# Redesigning a minibinder against a Myxococcia DUF1801 protein

The target, a DUF1801 domain-containing protein from Myxococcia: MGLPGAPVVTPEALFYSFPEPVPGLCWSLRDLVLEQAPDAVERVRPGWRLLGFELRQYFCGIAPQRDHVRLLFERGAELDDPGGQLRGMGTQVRYLRFDLPEDVDPAQVQHFLALAIALQA

The starting minibinder, 82 residues long: MRRRLTKEERRELERVMFKLQGGYIDEYNEYILDKAERGEELTEEEKASIRAYVEEGKDEVPKFPDKEYLLRQLEVLMSQAE

A model of the two together, with the target as the first chain:
Amino acid sequence: MGLPGAPVVTPEALFYSFPEPVPGLCWSLRDLVLEQAPDAVERVRPGWRLLGFELRQYFCGIAPQRDHVRLLFERGAELDDPGGQLRGMGTQVRYLRFDLPEDVDPAQVQHFLALAIALQA
Amino acid sequence: MRRRLTKEERRELERVMFKLQGGYIDEYNEYILDKAERGEELTEEEKASIRAYVEEGKDEVPKFPDKEYLLRQLEVLMSQAE
Repeated sequence: MGLPGAPVVTPEALFYSFPEPVPGLCWSLRDLVLEQAPDAVERVRPGWRLLGFELRQYFCGIAPQRDHVRLLFERGAELDDPGGQLRGMGTQVRYLRFDLPEDVDPAQVQHFLALAIALQA
Repeated sequence: MRRRLTKEERRELERVMFKLQGGYIDEYNEYILDKAERGEELTEEEKASIRAYVEEGKDEVPKFPDKEYLLRQLEVLMSQAE
């Protein structure tokens, strides 16, 4: 993965493929992820149309959609979520959905990021 | 060959996709799968999108008991749009 010499889609190119408020939401979420995990390696995953974050392995991603953004947690099914805040129906992945900038609650995001980062240990 | 996916075939493909991704698929690839289910011809760009989606997740997904079967199901979907 990460082959030399191959151009990759940048976060900018990915995010600005969508109209506002999607790029702004993506940048806000990216800031929160890097604040919590400053050592995370960023990798655009073109086939999944997302910006992935890796510590020991890929653990979360920012996935812009046409009219909202999803913050994905790769092992989301393992995260304690008594309030039912996470969405998703698969065996592993769960996500938070954000439609507008005011939907981004930093405390909510930081809480789930902390849980997800703890799984990386 | 061109035929519509049966409901059973669509459900099987959805199962394959979720197993490969651990339960995630983006809205564009969902749209492509729905398009194929309706029997509509996929563009080369749409076929490439589904292939890229599967390839991106190959190394991230735990070993499946029947990975080759899963990949064959995706190829059936792609060929149906021809």

The site on the target combined basic residues (R45, R49, R66, R70) with hydrophobic ones (W48, L50, L72, V93). In the binder's loop between helices 1 and 2, G22 made backbone hydrogen bonds with target Q92 and V93, and Y24 lay on a hydrophobic patch. Binder helix 2 ran past target R49, Q65 and R70, while helix 3 faced the target's R45 to R49 segment.

All structures and binding outcomes here were computed, and none has been tested by experiment. Each design was built from the best design so far and compared with it.

## Helix 3 and the surroundings of target W48

The binder substitution E56L decreased predicted affinity. The glutamate had formed a salt bridge with target R45 and a hydrogen bond to the backbone of target G47. Leucine's side chain can make neither, which may explain why the model found no reliable placement for this design.

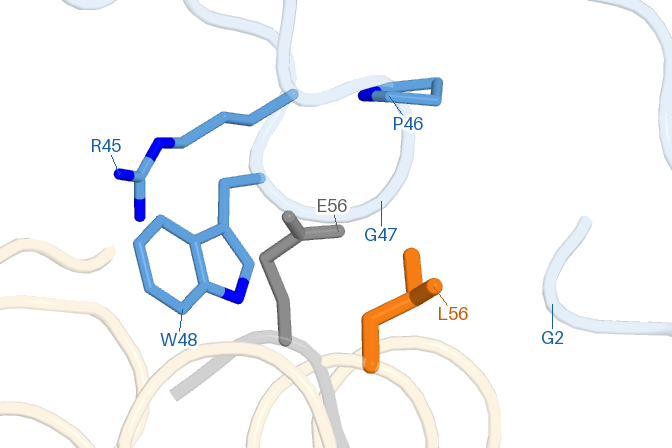
E56L near target R45, P46, G47 and W48, with the old side chain in gray, the new one in orange and target residues in blue. These views use one predicted model apiece and draw its polar contacts as dashes; some don't hold up in repeat predictions, and the text doesn't count them.

Q21F, in helix 1, left predicted affinity about the same. The glutamine had no consistent partner, whereas phenylalanine rested against target W48. Meanwhile, binder E56 lost its salt bridge and backbone hydrogen bond with target R45, so gain and loss may have cancelled. The substitution was not kept.

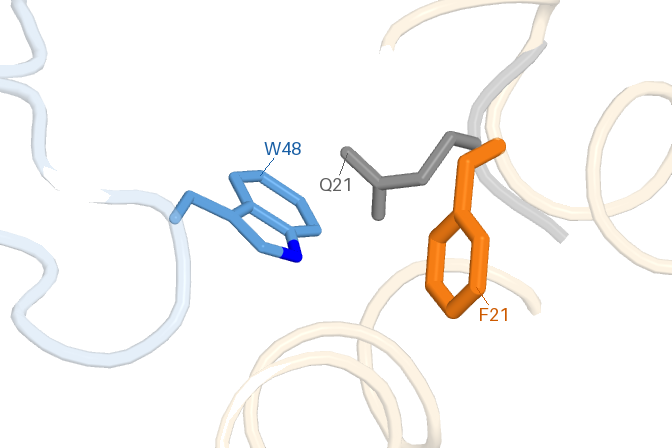
Q21F beside target W48.

## Helix 2, the preceding loop and neighbouring helix 3

E27P was predicted to impair binding. In helix 2, E27 had made a backbone hydrogen bond with target Q65 and a salt bridge with target R70. The proline design could not be placed with confidence. Proline lacks both the charge and a backbone NH, and it restricts the chain's shape, so several causes were plausible.

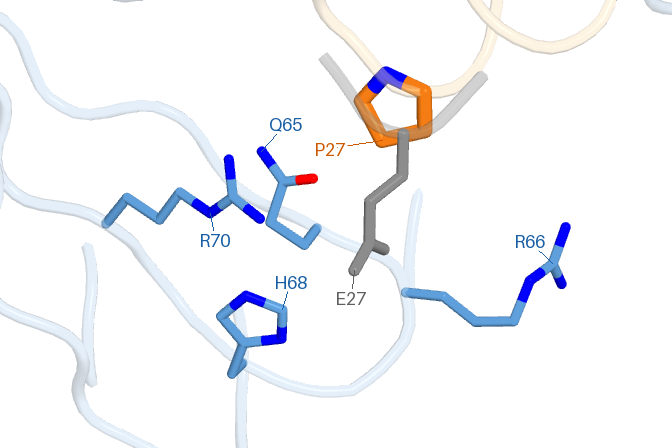
E27P with target Q65, R66, H68 and R70.

With Y28E, at the next position, predicted affinity increased. The tyrosine had leaned on target R49, and glutamate preserved that contact while adding a salt bridge to target R66. An acid probably suited this spot between arginines. Binder Y24 also gained a hydrogen bond to target R70 and packing against target R70 and Y95. Y28E was carried forward.

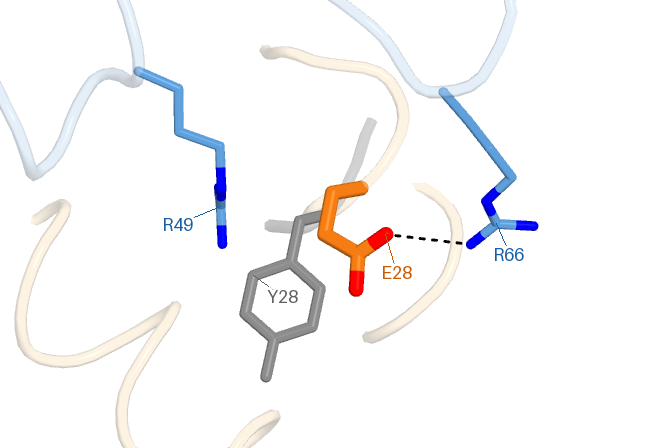
Y28E with target R49 and R66.

A52H, in helix 3, was predicted to impair binding severely. Alanine had only grazed target G47, and with histidine no convincing complex emerged. The likely problem was space, since a ring may not fit where the helix passed close to the target's P46 and G47.

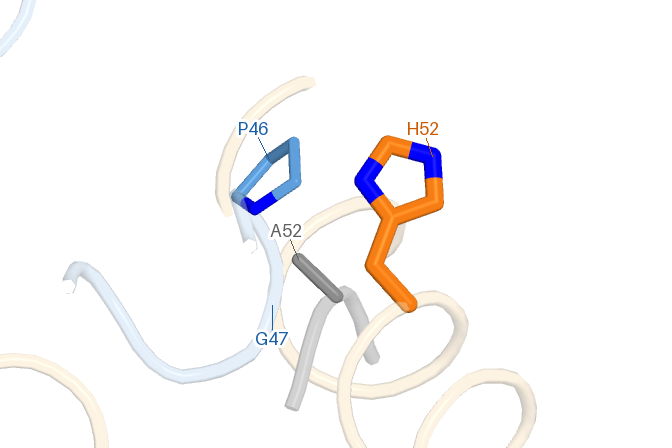
A52H next to target P46 and G47.

The loop substitution Y24R caused a large decrease in predicted affinity. Tyrosine had hydrogen-bonded to target R70 and nestled against target R70, L72, V93 and Y95. The arginine design had no dependable bound arrangement, presumably because it took an aromatic ring off a largely hydrophobic surface and put positive charge beside target R70.

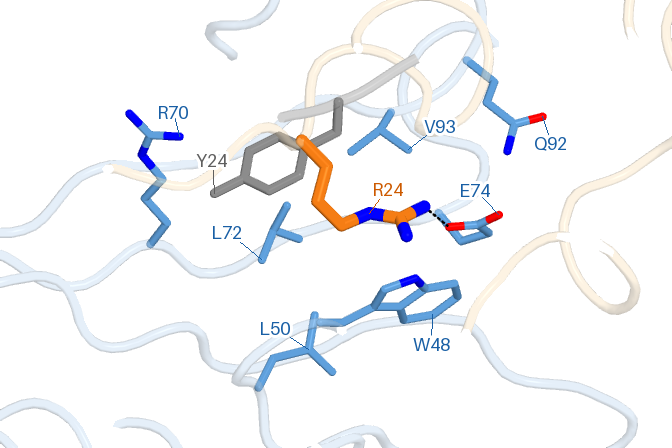
Y24R among target L50, R70, L72 and V93.

N29Y, in helix 2, produced a large increase in predicted affinity. Asparagine had scarcely reached target R49. Tyrosine lay against target G47 and R49 and hydrogen-bonded to the G47 backbone, suggesting that a long ring with a polar tip bridged the gap well. Binder D26 gained contacts with target R49 and Q65, and binder E28 with target F18, although binder S49 lost its hydrogen bond to target R49. N29Y joined Y28E in the best design so far.

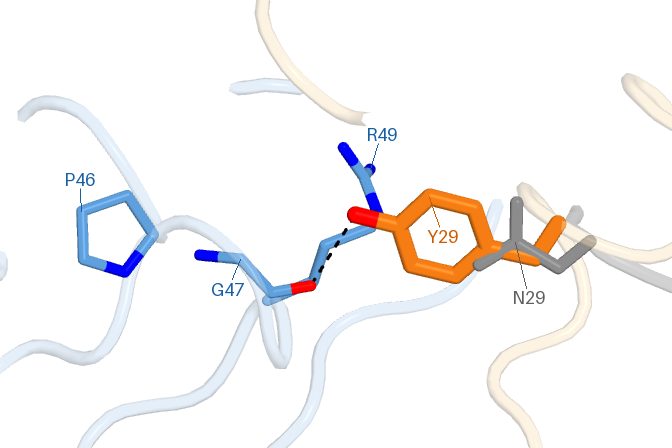
N29Y with target P46, G47 and R49.

D26S in the loop and G57A in helix 3, made together, were predicted to improve binding. Serine gave up the aspartate's salt bridge to target R49 and hydrogen bond to target Q65, while position 57 only brushed target W48 before and after. Elsewhere, binder S49 regained its hydrogen bond to target R49, and binder V61 met target W48. Alanine may have steadied the helix, or serine may have let the loop settle, but the effects could not be separated. Both were kept.

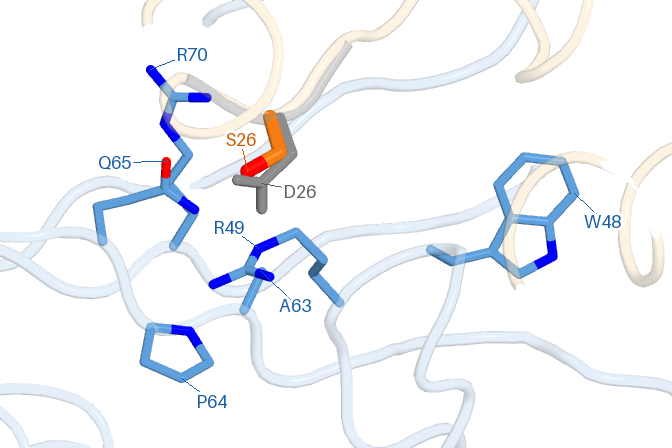
D26S with target R49, Q65 and R70.

Combining Q21F with Y29D sharply decreased predicted affinity. Binder Q21 had by now been resting on target W48, and binder Y29 on target G47 and R49, but the new design gave no trustworthy complex. Since Q21F alone had been about neutral, losing the tyrosine's ring and hydrogen bond was the likelier cause, though that earlier comparison used a different background.

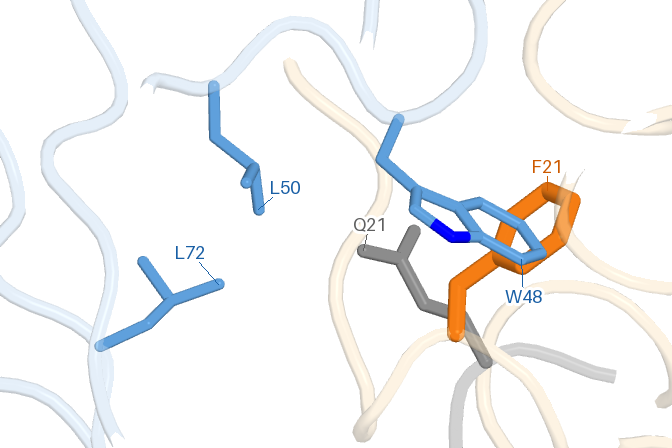
Q21F, laid onto the earlier design's pose, with target W48, L50 and L72.

## Outlying positions on helices 1 and 3

For E14R, in helix 1, predicted affinity decreased. Neither side chain held a lasting contact with the target. Binder I25 and E27 lost contacts with target R70, and binder Y29 lost its packing against target G47, while binder E60 picked up target W48. The contacts did not reveal how position 14 caused these shifts.

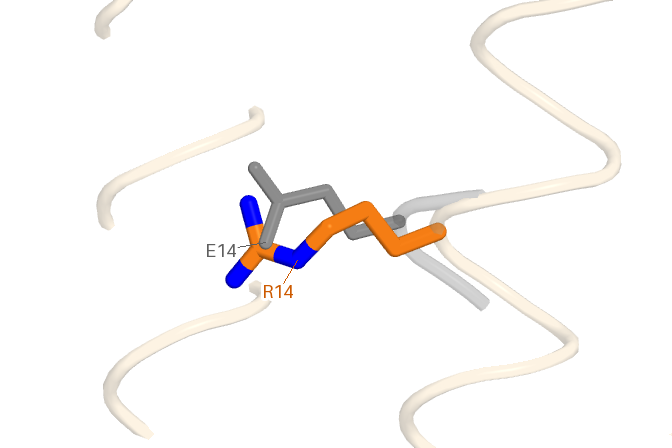
E14R, with no target residue close enough to be drawn.

E44N, in helix 3, made no appreciable difference to predicted affinity. Neither glutamate nor asparagine engaged the target consistently, and the other contacts stayed as they were, as might be expected outside the interface. The best design so far retained E44.

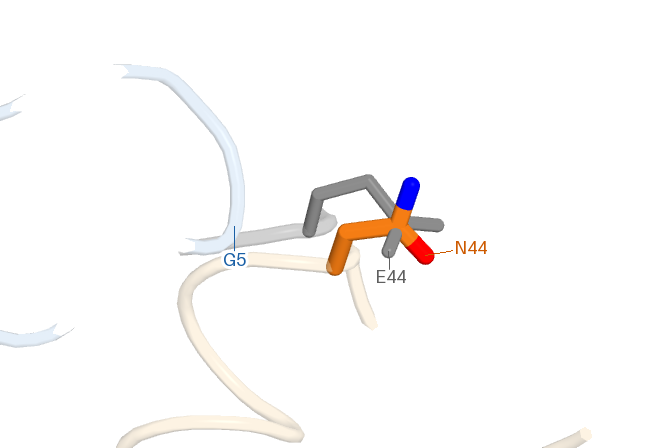
E44N with target G5.

## Facing the target's R45 to R49 segment and R66

E56K was predicted to impair binding greatly. The glutamate had sat against target R45 through W48, accepting hydrogen bonds from the backbone of target G47 and W48. Lysine's side chain cannot accept such bonds and would bring positive charge near target R45, a plausible reason why no credible binding mode appeared.

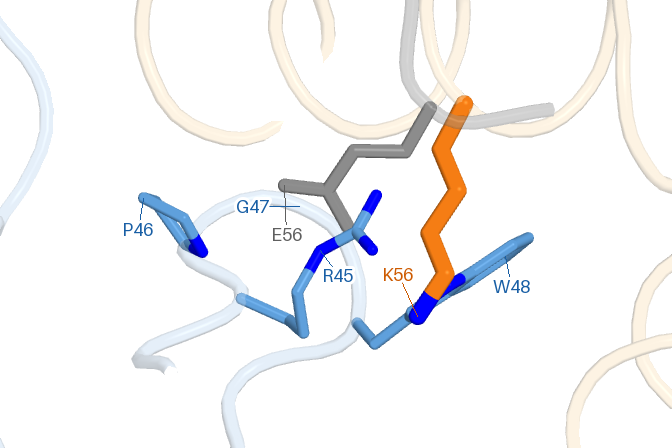
E56K, laid onto the earlier design's pose, with target R45, P46, G47 and W48.

Y31R, in helix 2, increased predicted affinity. Both side chains lay against target R66, and arginine put a like charge close to it, so the local contacts did not explain the gain. Farther away, binder E56 traded its hydrogen bond to the backbone of target W48 for one to the side chain and left target P46. Binder E60 gained packing against target W48 but lost its salt bridge with target R45. Y31R was carried forward.

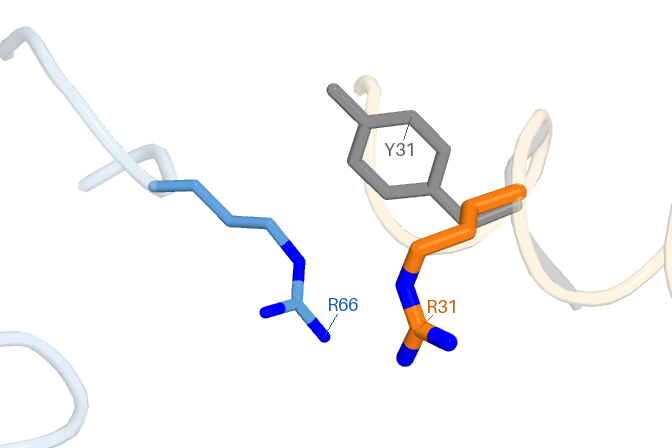
Y31R beside target R66.

After Y29K, predicted affinity decreased steeply. Lysine still hydrogen-bonded to the backbone of target G47 but lost the tyrosine's packing against target G47 and R49. Binder E27 also lost packing against target R70, as did binder E28 against target F18 and R66. The hydrogen bond alone was apparently insufficient: the ring probably helped seat helix 2, and a positive charge near target R49 may have added a penalty.

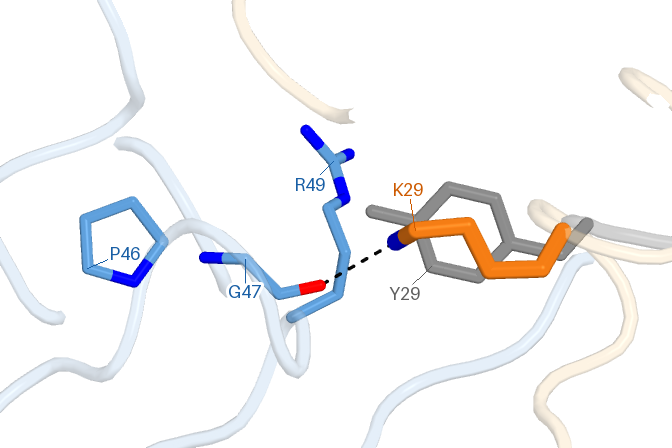
Y29K with target P46, G47 and R49.

E56A was predicted to impair binding. Alanine still touched target W48 but gave up the salt bridge to target R45, the hydrogen bonds to target G47 and W48, and the packing against R45 and G47. Binder E28 and Y53 lost some packing too. Together with the leucine result, this suggested that a nonpolar side chain, small or large, could not stand in for the carboxylate.

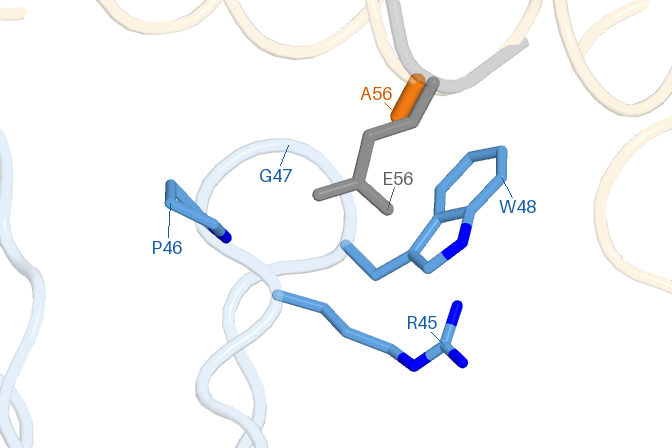
E56A with target R45, P46, G47 and W48.

E56K, now made in the design carrying Y31R, again brought a large decrease in predicted affinity. Here it removed a salt bridge to target R45 along with hydrogen bonds to target G47 and W48, and the binder's placement became uncertain. Lysine's larger penalty relative to leucine and alanine was consistent with repulsion adding to the loss of polar contacts.

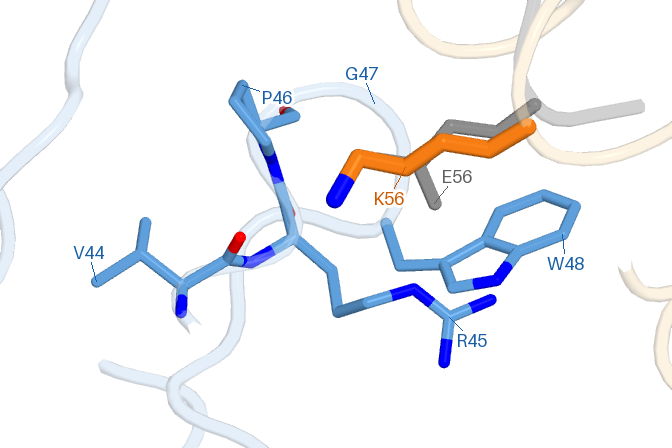
E56K, laid onto the earlier design's pose, with target V44 through W48.

E28D shortened the acidic side chain in helix 2, and predicted affinity decreased. Glutamate had touched target F18, R49 and R66, forming a salt bridge with R66. Aspartate contacted only target R49 and paired with it instead, while binder Y24 lost a hydrogen bond to target Q65. Because the charge was unchanged, reach appeared to matter as well.

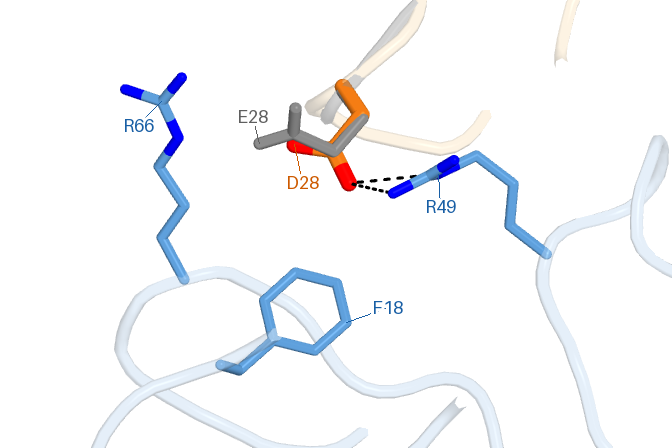
E28D with target F18, R49 and R66.

E28Y, which restored the starting residue, was predicted to impair binding. Tyrosine stayed against target R49 but lost target F18 and the salt bridge to target R66, and binder R31 no longer rested on R66 either. New contacts elsewhere, including binder A48 with target P7, evidently did not compensate. Glutamate was thus preferred over tyrosine in both backgrounds.

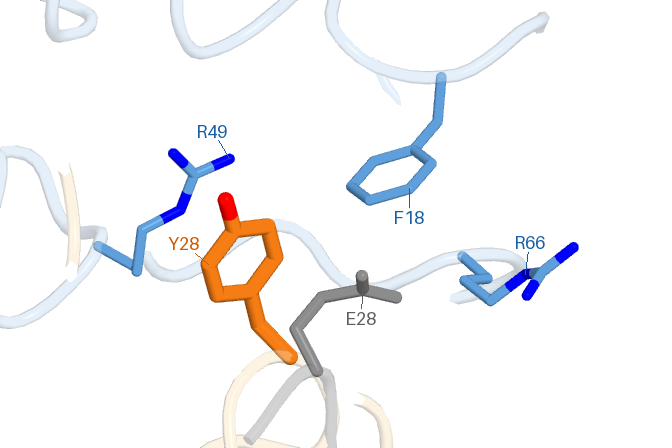
E28Y with target F18, R49 and R66.

## The interface as a whole

The best design overall carried D26S, Y28E, N29Y, Y31R and G57A. Its predicted affinity was far higher than that of the starting design, and its interface was modelled with confidence.

Its sequence: MRRRLTKEERRELERVMFKLQGGYISEEYERILDKAERGEELTEEEKASIRAYVEEAKDEVPKFPDKEYLLRQLEVLMSQAE

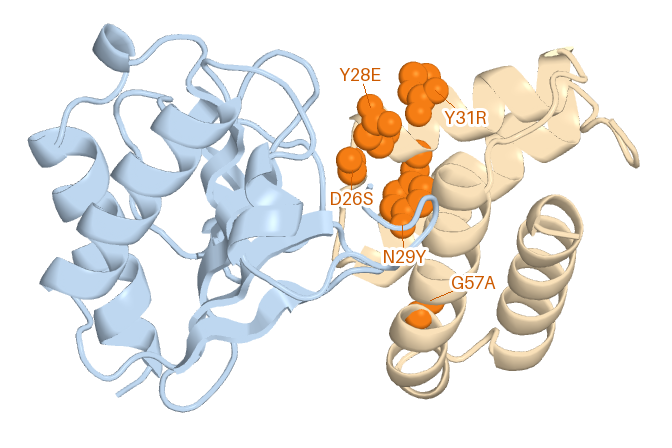
The whole final complex, with the target in pale blue, the binder in pale orange and the side chains that differ from the start as orange spheres.

The predictions favored tyrosines that both packed and hydrogen-bonded: binder Y24 on target R70, L72, V93 and Y95, and binder Y29 on target G47 and R49. They also favored well-placed glutamates, with binder E27 facing target R70, binder E28 long enough to reach target R66, and binder E56 meeting target R45, G47 and W48. Alanine was preferred to histidine at binder position 52, probably for its small size. Binder G22 retained its backbone pairing with target Q92 and V93 but was never varied. Binder S26 and A57 were supported only as a pair, and R31 was favored without a clear local reason.

The changes to avoid, by these predictions, were positive charge at binder positions 24, 29 and 56, nonpolar replacements at 56, proline at 27, histidine at 52, and aspartate or tyrosine at 28. Arginine at binder position 14 was also disfavored, despite lying away from the contact surface.